A nanobody against an AbiEi family antitoxin from Corynebacterium hesseae

The starting design is a 116-residue nanobody that the model cannot seat on its target with any certainty, so we begin without a dependable interface. The target is a type IV toxin-antitoxin system AbiEi family antitoxin domain-containing protein from Corynebacterium hesseae, and the sequence may cover just one domain of it.

Target sequence: MKAWTTAELREMGLSKEAIRRKLRAGKLFRVHRGIYSDEWSPLAVARALAHGLSRIHFTGKTAREIHLGRKLTFPLEAEGPRTLKGKNFEVTHSRLSATTKVNDLPVVQVLWAARRLAGLESLVLRPS

Starting nanobody: QVQLQESGGGLVQAGGSLRLSCVASGRSISTDLMVWFRQAPGKERKFVAAIIVDETRYAESVKGRFTISRDNAKNTVHLQMNSLKPEDTAVYYCHSLDMDTEEQYWGKGTQVTVSS

Predicted starting complex, target first:
Amino acid sequence: MKAWTTAELREMGLSKEAIRRKLRAGKLFRVHRGIYSDEWSPLAVARALAHGLSRIHFTGKTAREIHLGRKLTFPLEAEGPRTLKGKNFEVTHSRLSATTKVNDLPVVQVLWAARRLAGLESLVLRPS
Amino acid sequence: QVQLQESGGGLVQAGGSLRLSCVASGRSISTDLMVWFRQAPGKERKFVAAIIVDETRYAESVKGRFTISRDNAKNTVHLQMNSLKPEDTAVYYCHSLDMDTEEQYWGKGTQVTVSS
């Protein structure tokens, strides 16, 4: 499963018409404006969003699904530098979260999400 | 109905090792966030180590010396403590967080005392 922005597809030599043909043929899927995937699934959409949107990471139920190794479900829940709503996802504004990667998906650290536990608020949790 | 029971604490000399166990009953903890905390007398409870699935995290003061692990077949979490120091002296608590319901469970604790 691979993801591209419009700029990347054009840099690879695809015209706007070639992109439209691939969309009609079901060989390419538009995840969001300017963001494409070669597959349609919650996982493929998550990877495409992480590739095409600046500085997002998954949160909420999507983070729980990622950390638990469960199948992802729509809608996807993420955080980023600004609020954005799409058909199958929502990005909420977040100023600061401790993040990591699981299966190449950017996601909040579990201990950051569970900071309400006593003694965790002062701990800065980072990838190794 | 859900219970966590810690064991494996005791008195040990500095440089020694102990292995703590936390056995859960009443539910499976295989997909829980499992955490060890410790509390020295007169001090606040502090994070020691956490495990969820295969992801682990450690407090800086124990990194390289302590190892958290999970045995899902026995519904148990372990804390292997090596190169123990007097400052590791505390009551150690097992904690579980149900990732679906966000319910939390605590054990009653096990005393670890490290003498010089």

Nothing here has been tested at the bench: the structures and the effects on binding are all computed. Residues are numbered sequentially along each chain, not by an antibody scheme. Every swap is in the nanobody, and each mutant is built from and compared with the incumbent, the best design so far.

1. M99W puts a broad aromatic ring into CDR3, replacing a flexible methionine with no assignable partners. Predicted affinity holds about steady, and the starting design stays. The tryptophan does find a place against target R64, H67, L68 and V110, a helical patch with surface for a ring to cover, but those contacts bring no clear advantage.

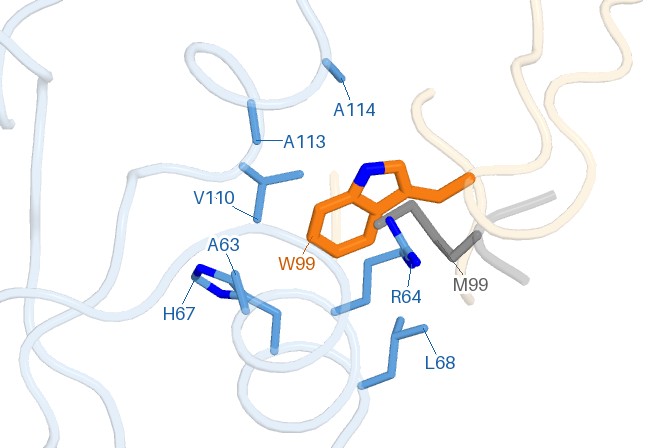
M99W beside target R64, H67, L68 and V110, with the old side chain gray, the new one orange and the target's residues blue, as in all the close-ups. These views use one predicted model apiece and draw its polar contacts as dashes; some don't hold up in repeat predictions, and the text doesn't count them.

2. Q104F exchanges a polar CDR3 glutamine, also without known contacts, for phenylalanine. The swap is predicted to weaken binding and is dropped. The mutant's placement is as uncertain as its parent's, so no contact explains the loss.

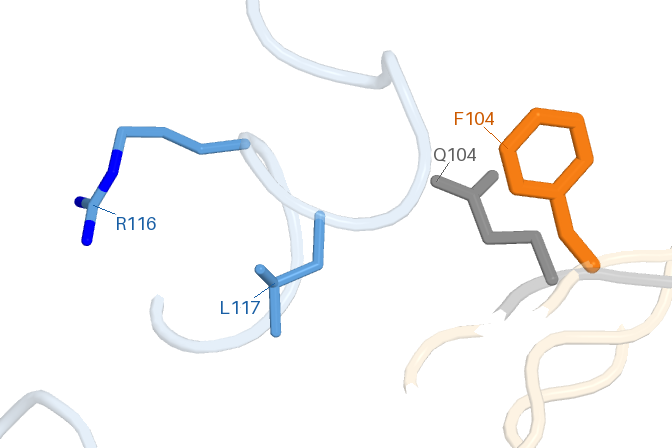
Q104F with target R116 and L117.

3. V53F enlarges a CDR2 valine whose position on the target is undefined. The model estimates little change in binding, and the incumbent stays. The new ring rests against target H67 and L68, reasonable company for a hydrophobic group, though here too a plausible contact does not amount to a better design.

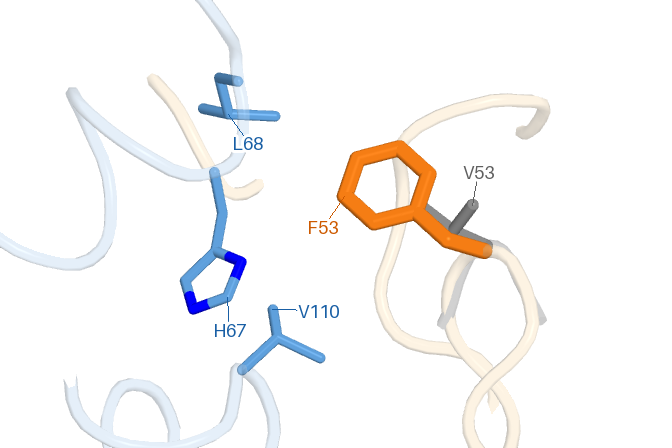
V53F near target H67, L68 and V110, with the old binder laid onto the new pose.

4. E55A trims a CDR2 glutamate, so far without an identifiable partner, to a methyl group. The computed effect on binding is detrimental, and the glutamate is kept. Its charge or reach may be useful, but with neither design reliably docked we cannot see how.

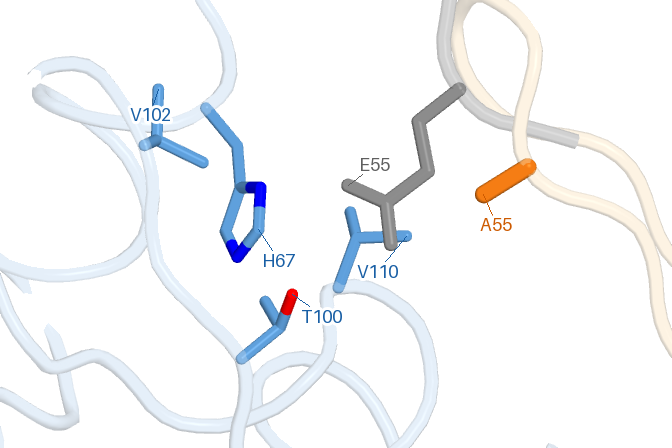
E55A with target H67, T100, V102 and V110.

5. D100Y replaces a small CDR3 acid, again with no established contacts, by a large neutral aromatic. Interaction with the target is expected to be disfavoured, so the aspartate stays. The mutant still has no settled position, leaving it open whether the lost charge or the added bulk is responsible.

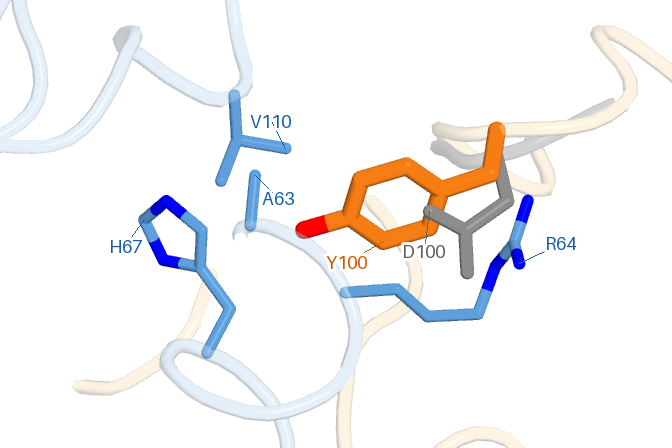
D100Y near target R64, H67 and V110, with the old binder laid onto the new pose.

6. A50P introduces proline at the start of CDR2, where the alanine has no defined contact with the target. Predicted binding resembles that of the incumbent, and the swap is not retained. Proline restricts the backbone and removes an amide hydrogen, yet the docking remains unresolved.

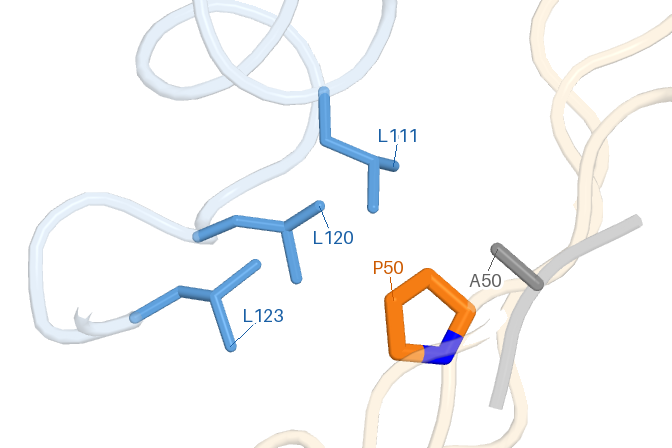
A50P with target L111, L120 and L123.

7. I52A cuts back a branched CDR2 isoleucine that has no assignable partners either. For this mutant the predicted affinity improves greatly, and it becomes the incumbent. The nanobody now has a defined seat, with A52 against target V110 and L111. My inference is that isoleucine is too bulky to let CDR2 approach this helix, whereas alanine offers a nonpolar surface that fits.

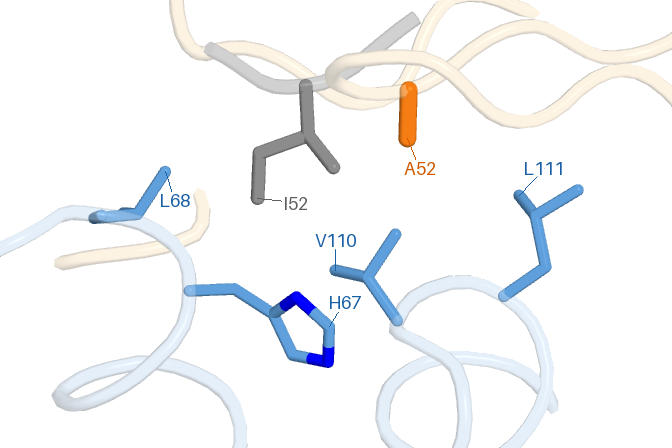
I52A beside target H67, L68, V110 and L111.

8. D100S changes the CDR3 aspartate, which in the new incumbent forms a salt bridge with R70 on a target loop. The swap is predicted to weaken binding severely and is discarded. Serine still makes a hydrogen bond to target R70, but cannot complement its positive charge. Taken with the tyrosine result, this suggests that the position needs an acid, and that a neutral hydroxyl is a poor substitute.

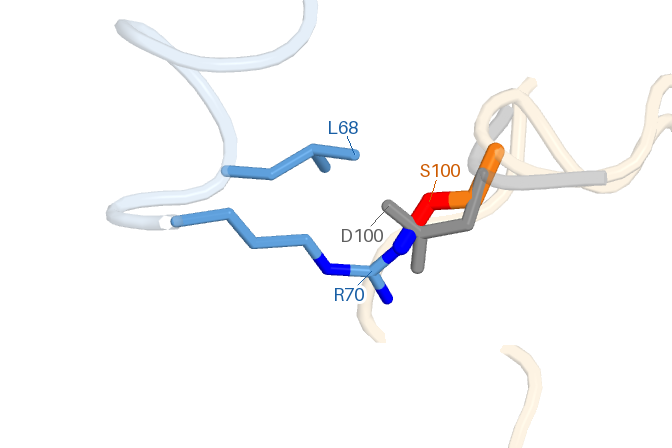
D100S with target L68 and R70.

9. T56L and R57Q change two CDR2 neighbours together. The threonine only grazes target L111, while the arginine hydrogen-bonds to target Q109 and lies against L111 and L125. The model estimates diminished binding, and neither swap goes forward. L56 finds no lasting partner, Q57 keeps only target L111, and the nanobody shifts. Its D54 gains a hydrogen bond to target H67, but A52 loses target L111, V53 loses target V110, and the M99 backbone loses its hydrogen bond to target R64. That disturbance probably accounts for the cost, though it cannot be assigned to either swap alone.

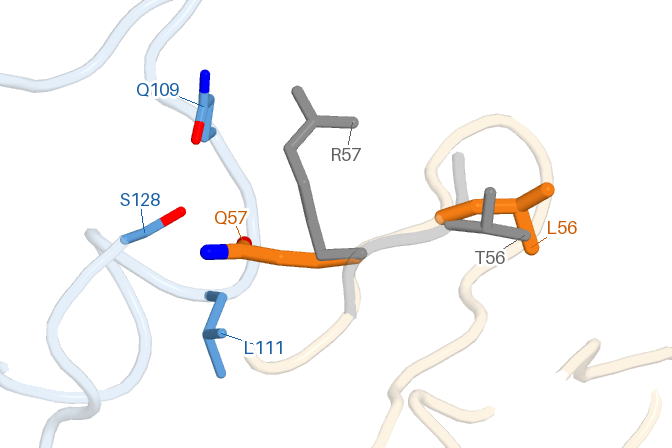
T56L and R57Q near target Q109, L111 and S128, with the old binder laid onto the new pose.

10. R57S shortens the same arginine, the one reaching target Q109, L111 and L125, and leaves T56 alone. The computed effect on binding is neutral, so the incumbent is unchanged. Serine touches target L123 and hydrogen-bonds to the backbone of target V124, while the nanobody's K63 ends up near target R126, a like charge. Gains and losses may roughly cancel, and the arginine appears to be replaceable.

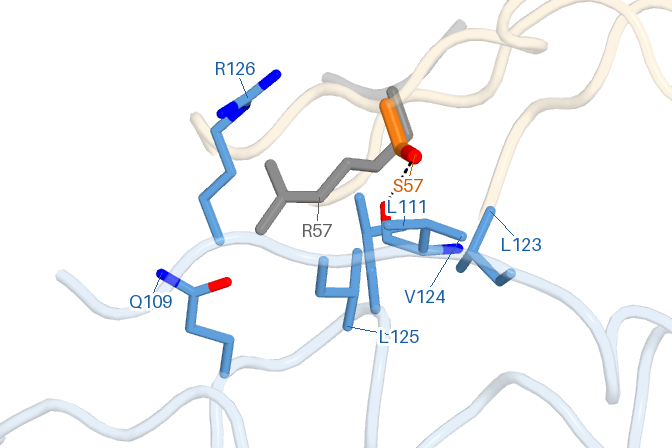
R57S with target Q109, L111, L123, V124 and L125.

11. E55F puts an aromatic ring in place of the CDR2 glutamate, which lies along target Q109, V110 and L111 and hydrogen-bonds to the backbone of the latter two. Interaction with the target is expected to be strongly disfavoured, and the mutant is set aside. The model can no longer dock it reliably. Target V110 and L111 open a helix, where backbone amides typically lack partners, so the carboxylate probably caps that helix end. Neither phenylalanine nor the earlier alanine could do so, however hydrophobic the surrounding side chains look.

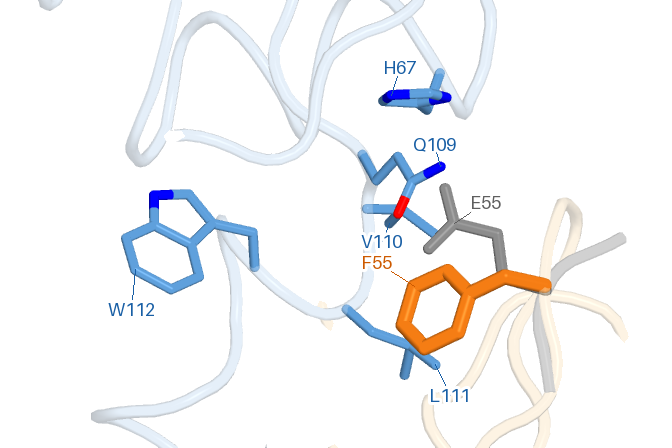
E55F near target Q109, V110 and L111, with the mutant laid onto the earlier design's pose.

12. L33K and D100L add a charge to CDR1 and remove one from CDR3. The leucine at 33 lightly brushes target L111, A114, A118 and L120, and the aspartate pairs with target R70. Predicted binding trails that of the incumbent by a wide margin, and both swaps are dropped. No dependable docking survives. Losing the salt bridge could be enough, judging by D100S, so this mutant cannot tell us what lysine costs among those nonpolar residues.

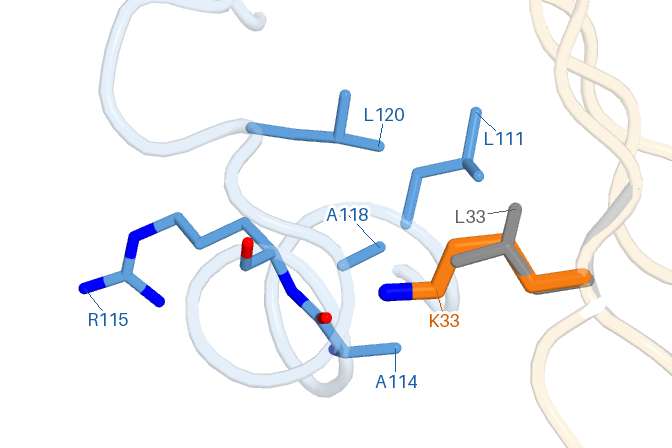
L33K near target L111, A114, A118 and L120, with the mutant laid onto the earlier design's pose.

13. L33F and E55V enlarge that lightly engaged CDR1 leucine and put a short hydrophobe in place of the glutamate bonded to the backbone of target V110 and L111. For this mutant the predicted affinity declines steeply, and the incumbent stands. The nanobody again has no clear seat. Valine cannot make the glutamate's hydrogen bonds, which fits the other results at 55. The ring at 33 might also crowd the target, but its effect is not separable.

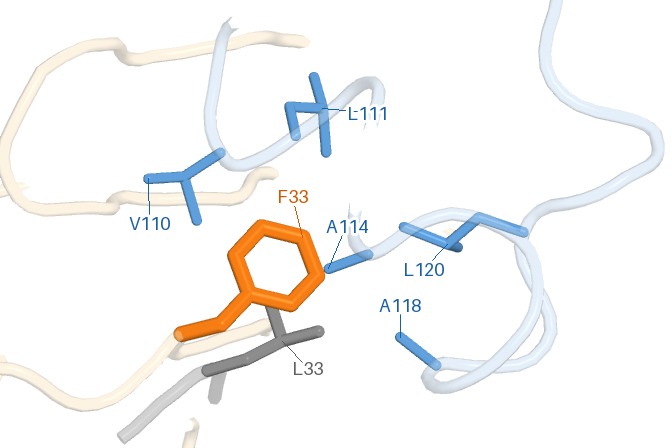
L33F with target V110, L111, A114, A118 and L120.

14. L97V shortens by one carbon a CDR3 leucine that rests on target L117. The swap is predicted to improve binding, and this mutant takes over as incumbent, carrying I52A with it. Valine touches the same target leucine, so the contacts do not explain the gain. A more compact, beta-branched side chain may simply fit better or steady the loop.

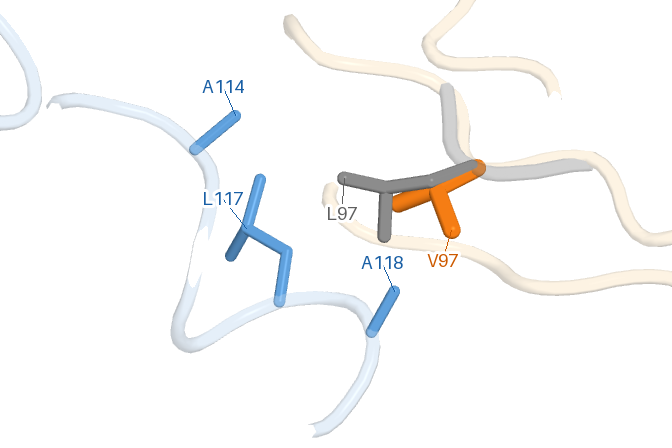
L97V beside target A114, L117 and A118.

15. L33R alone replaces the CDR1 leucine, which now sits against target A114. The model estimates greatly diminished binding, and leucine is kept. The mutant cannot be placed with confidence. With no second swap to confuse matters, the likely reading is that a long, charged side chain is unwelcome on this nonpolar face, as may also have been true of lysine.

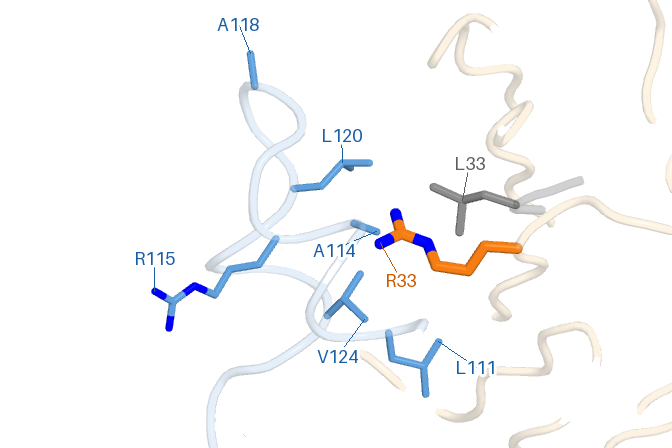
L33R with target L111, A114, R115, A118 and L120.

16. V53L and R57S lengthen the CDR2 valine that touches target V110 and shorten the arginine that hydrogen-bonds to target Q109 and contacts L111. The computed effect on binding is favourable, and both swaps are carried forward. L53 keeps target V110 and extends to H67 and L68, bridging two helical segments. S57 again bonds to the backbone of target V124, and the nanobody's M99 picks up target A114. Since R57S was neutral earlier, the leucine is a tempting explanation, but it was never tested alone and the background has since gained L97V, so the credit belongs to the pair.

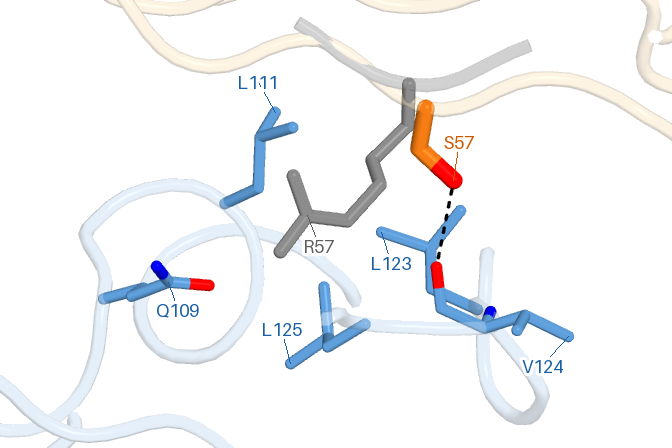
R57S with target Q109, L111, L123, V124 and L125.

The best design overall carries I52A, V53L, R57S and L97V. It is predicted to bind far better than the start, and its interface is modelled with confidence.

Final nanobody: QVQLQESGGGLVQAGGSLRLSCVASGRSISTDLMVWFRQAPGKERKFVAAIALDETSYAESVKGRFTISRDNAKNTVHLQMNSLKPEDTAVYYCHSVDMDTEEQYWGKGTQVTVSS

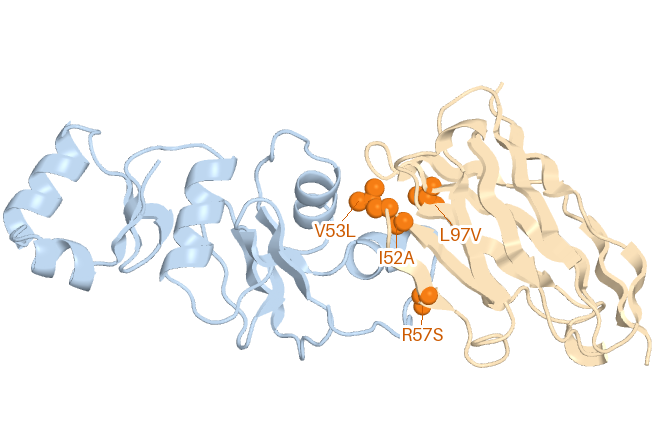
The whole final complex, with the target pale blue, the binder pale orange and the side chains that differ from the start as orange spheres.

On this target, the predictions favour closely fitted nonpolar side chains over the helical surface. In the nanobody that means a small alanine at 52 against target L111, leucine at 53 across target H67, L68 and V110, leucine at 33 on target A114, and valine at 97 on target L117. M99 spans target R64, L68, V110 and A114, and its backbone bonds to R64. Other nanobody contacts were never varied: T31 meets target L68, while V35 and the framework residues F37 and F47 gather around target L120, with F47 also reaching L123.

The predictions also favour two acids in the nanobody, E55 for the backbone of target V110 and L111, and D100 for the charge of target R70. Nanobody E102 adds an untested salt bridge to target R64, and Q104 bonds to the backbone of target L117. Position 57 is more tolerant, with a serine able to reach the backbone of target V124. The changes to avoid, by these predictions, are neutralising E55 or D100, putting a positive charge at 33, and restoring bulk at 52. Aromatic swaps brought no predicted gain wherever they were tried, so the better bet is a modest side chain that fits, with the charged and hydrogen-bonding partners left intact.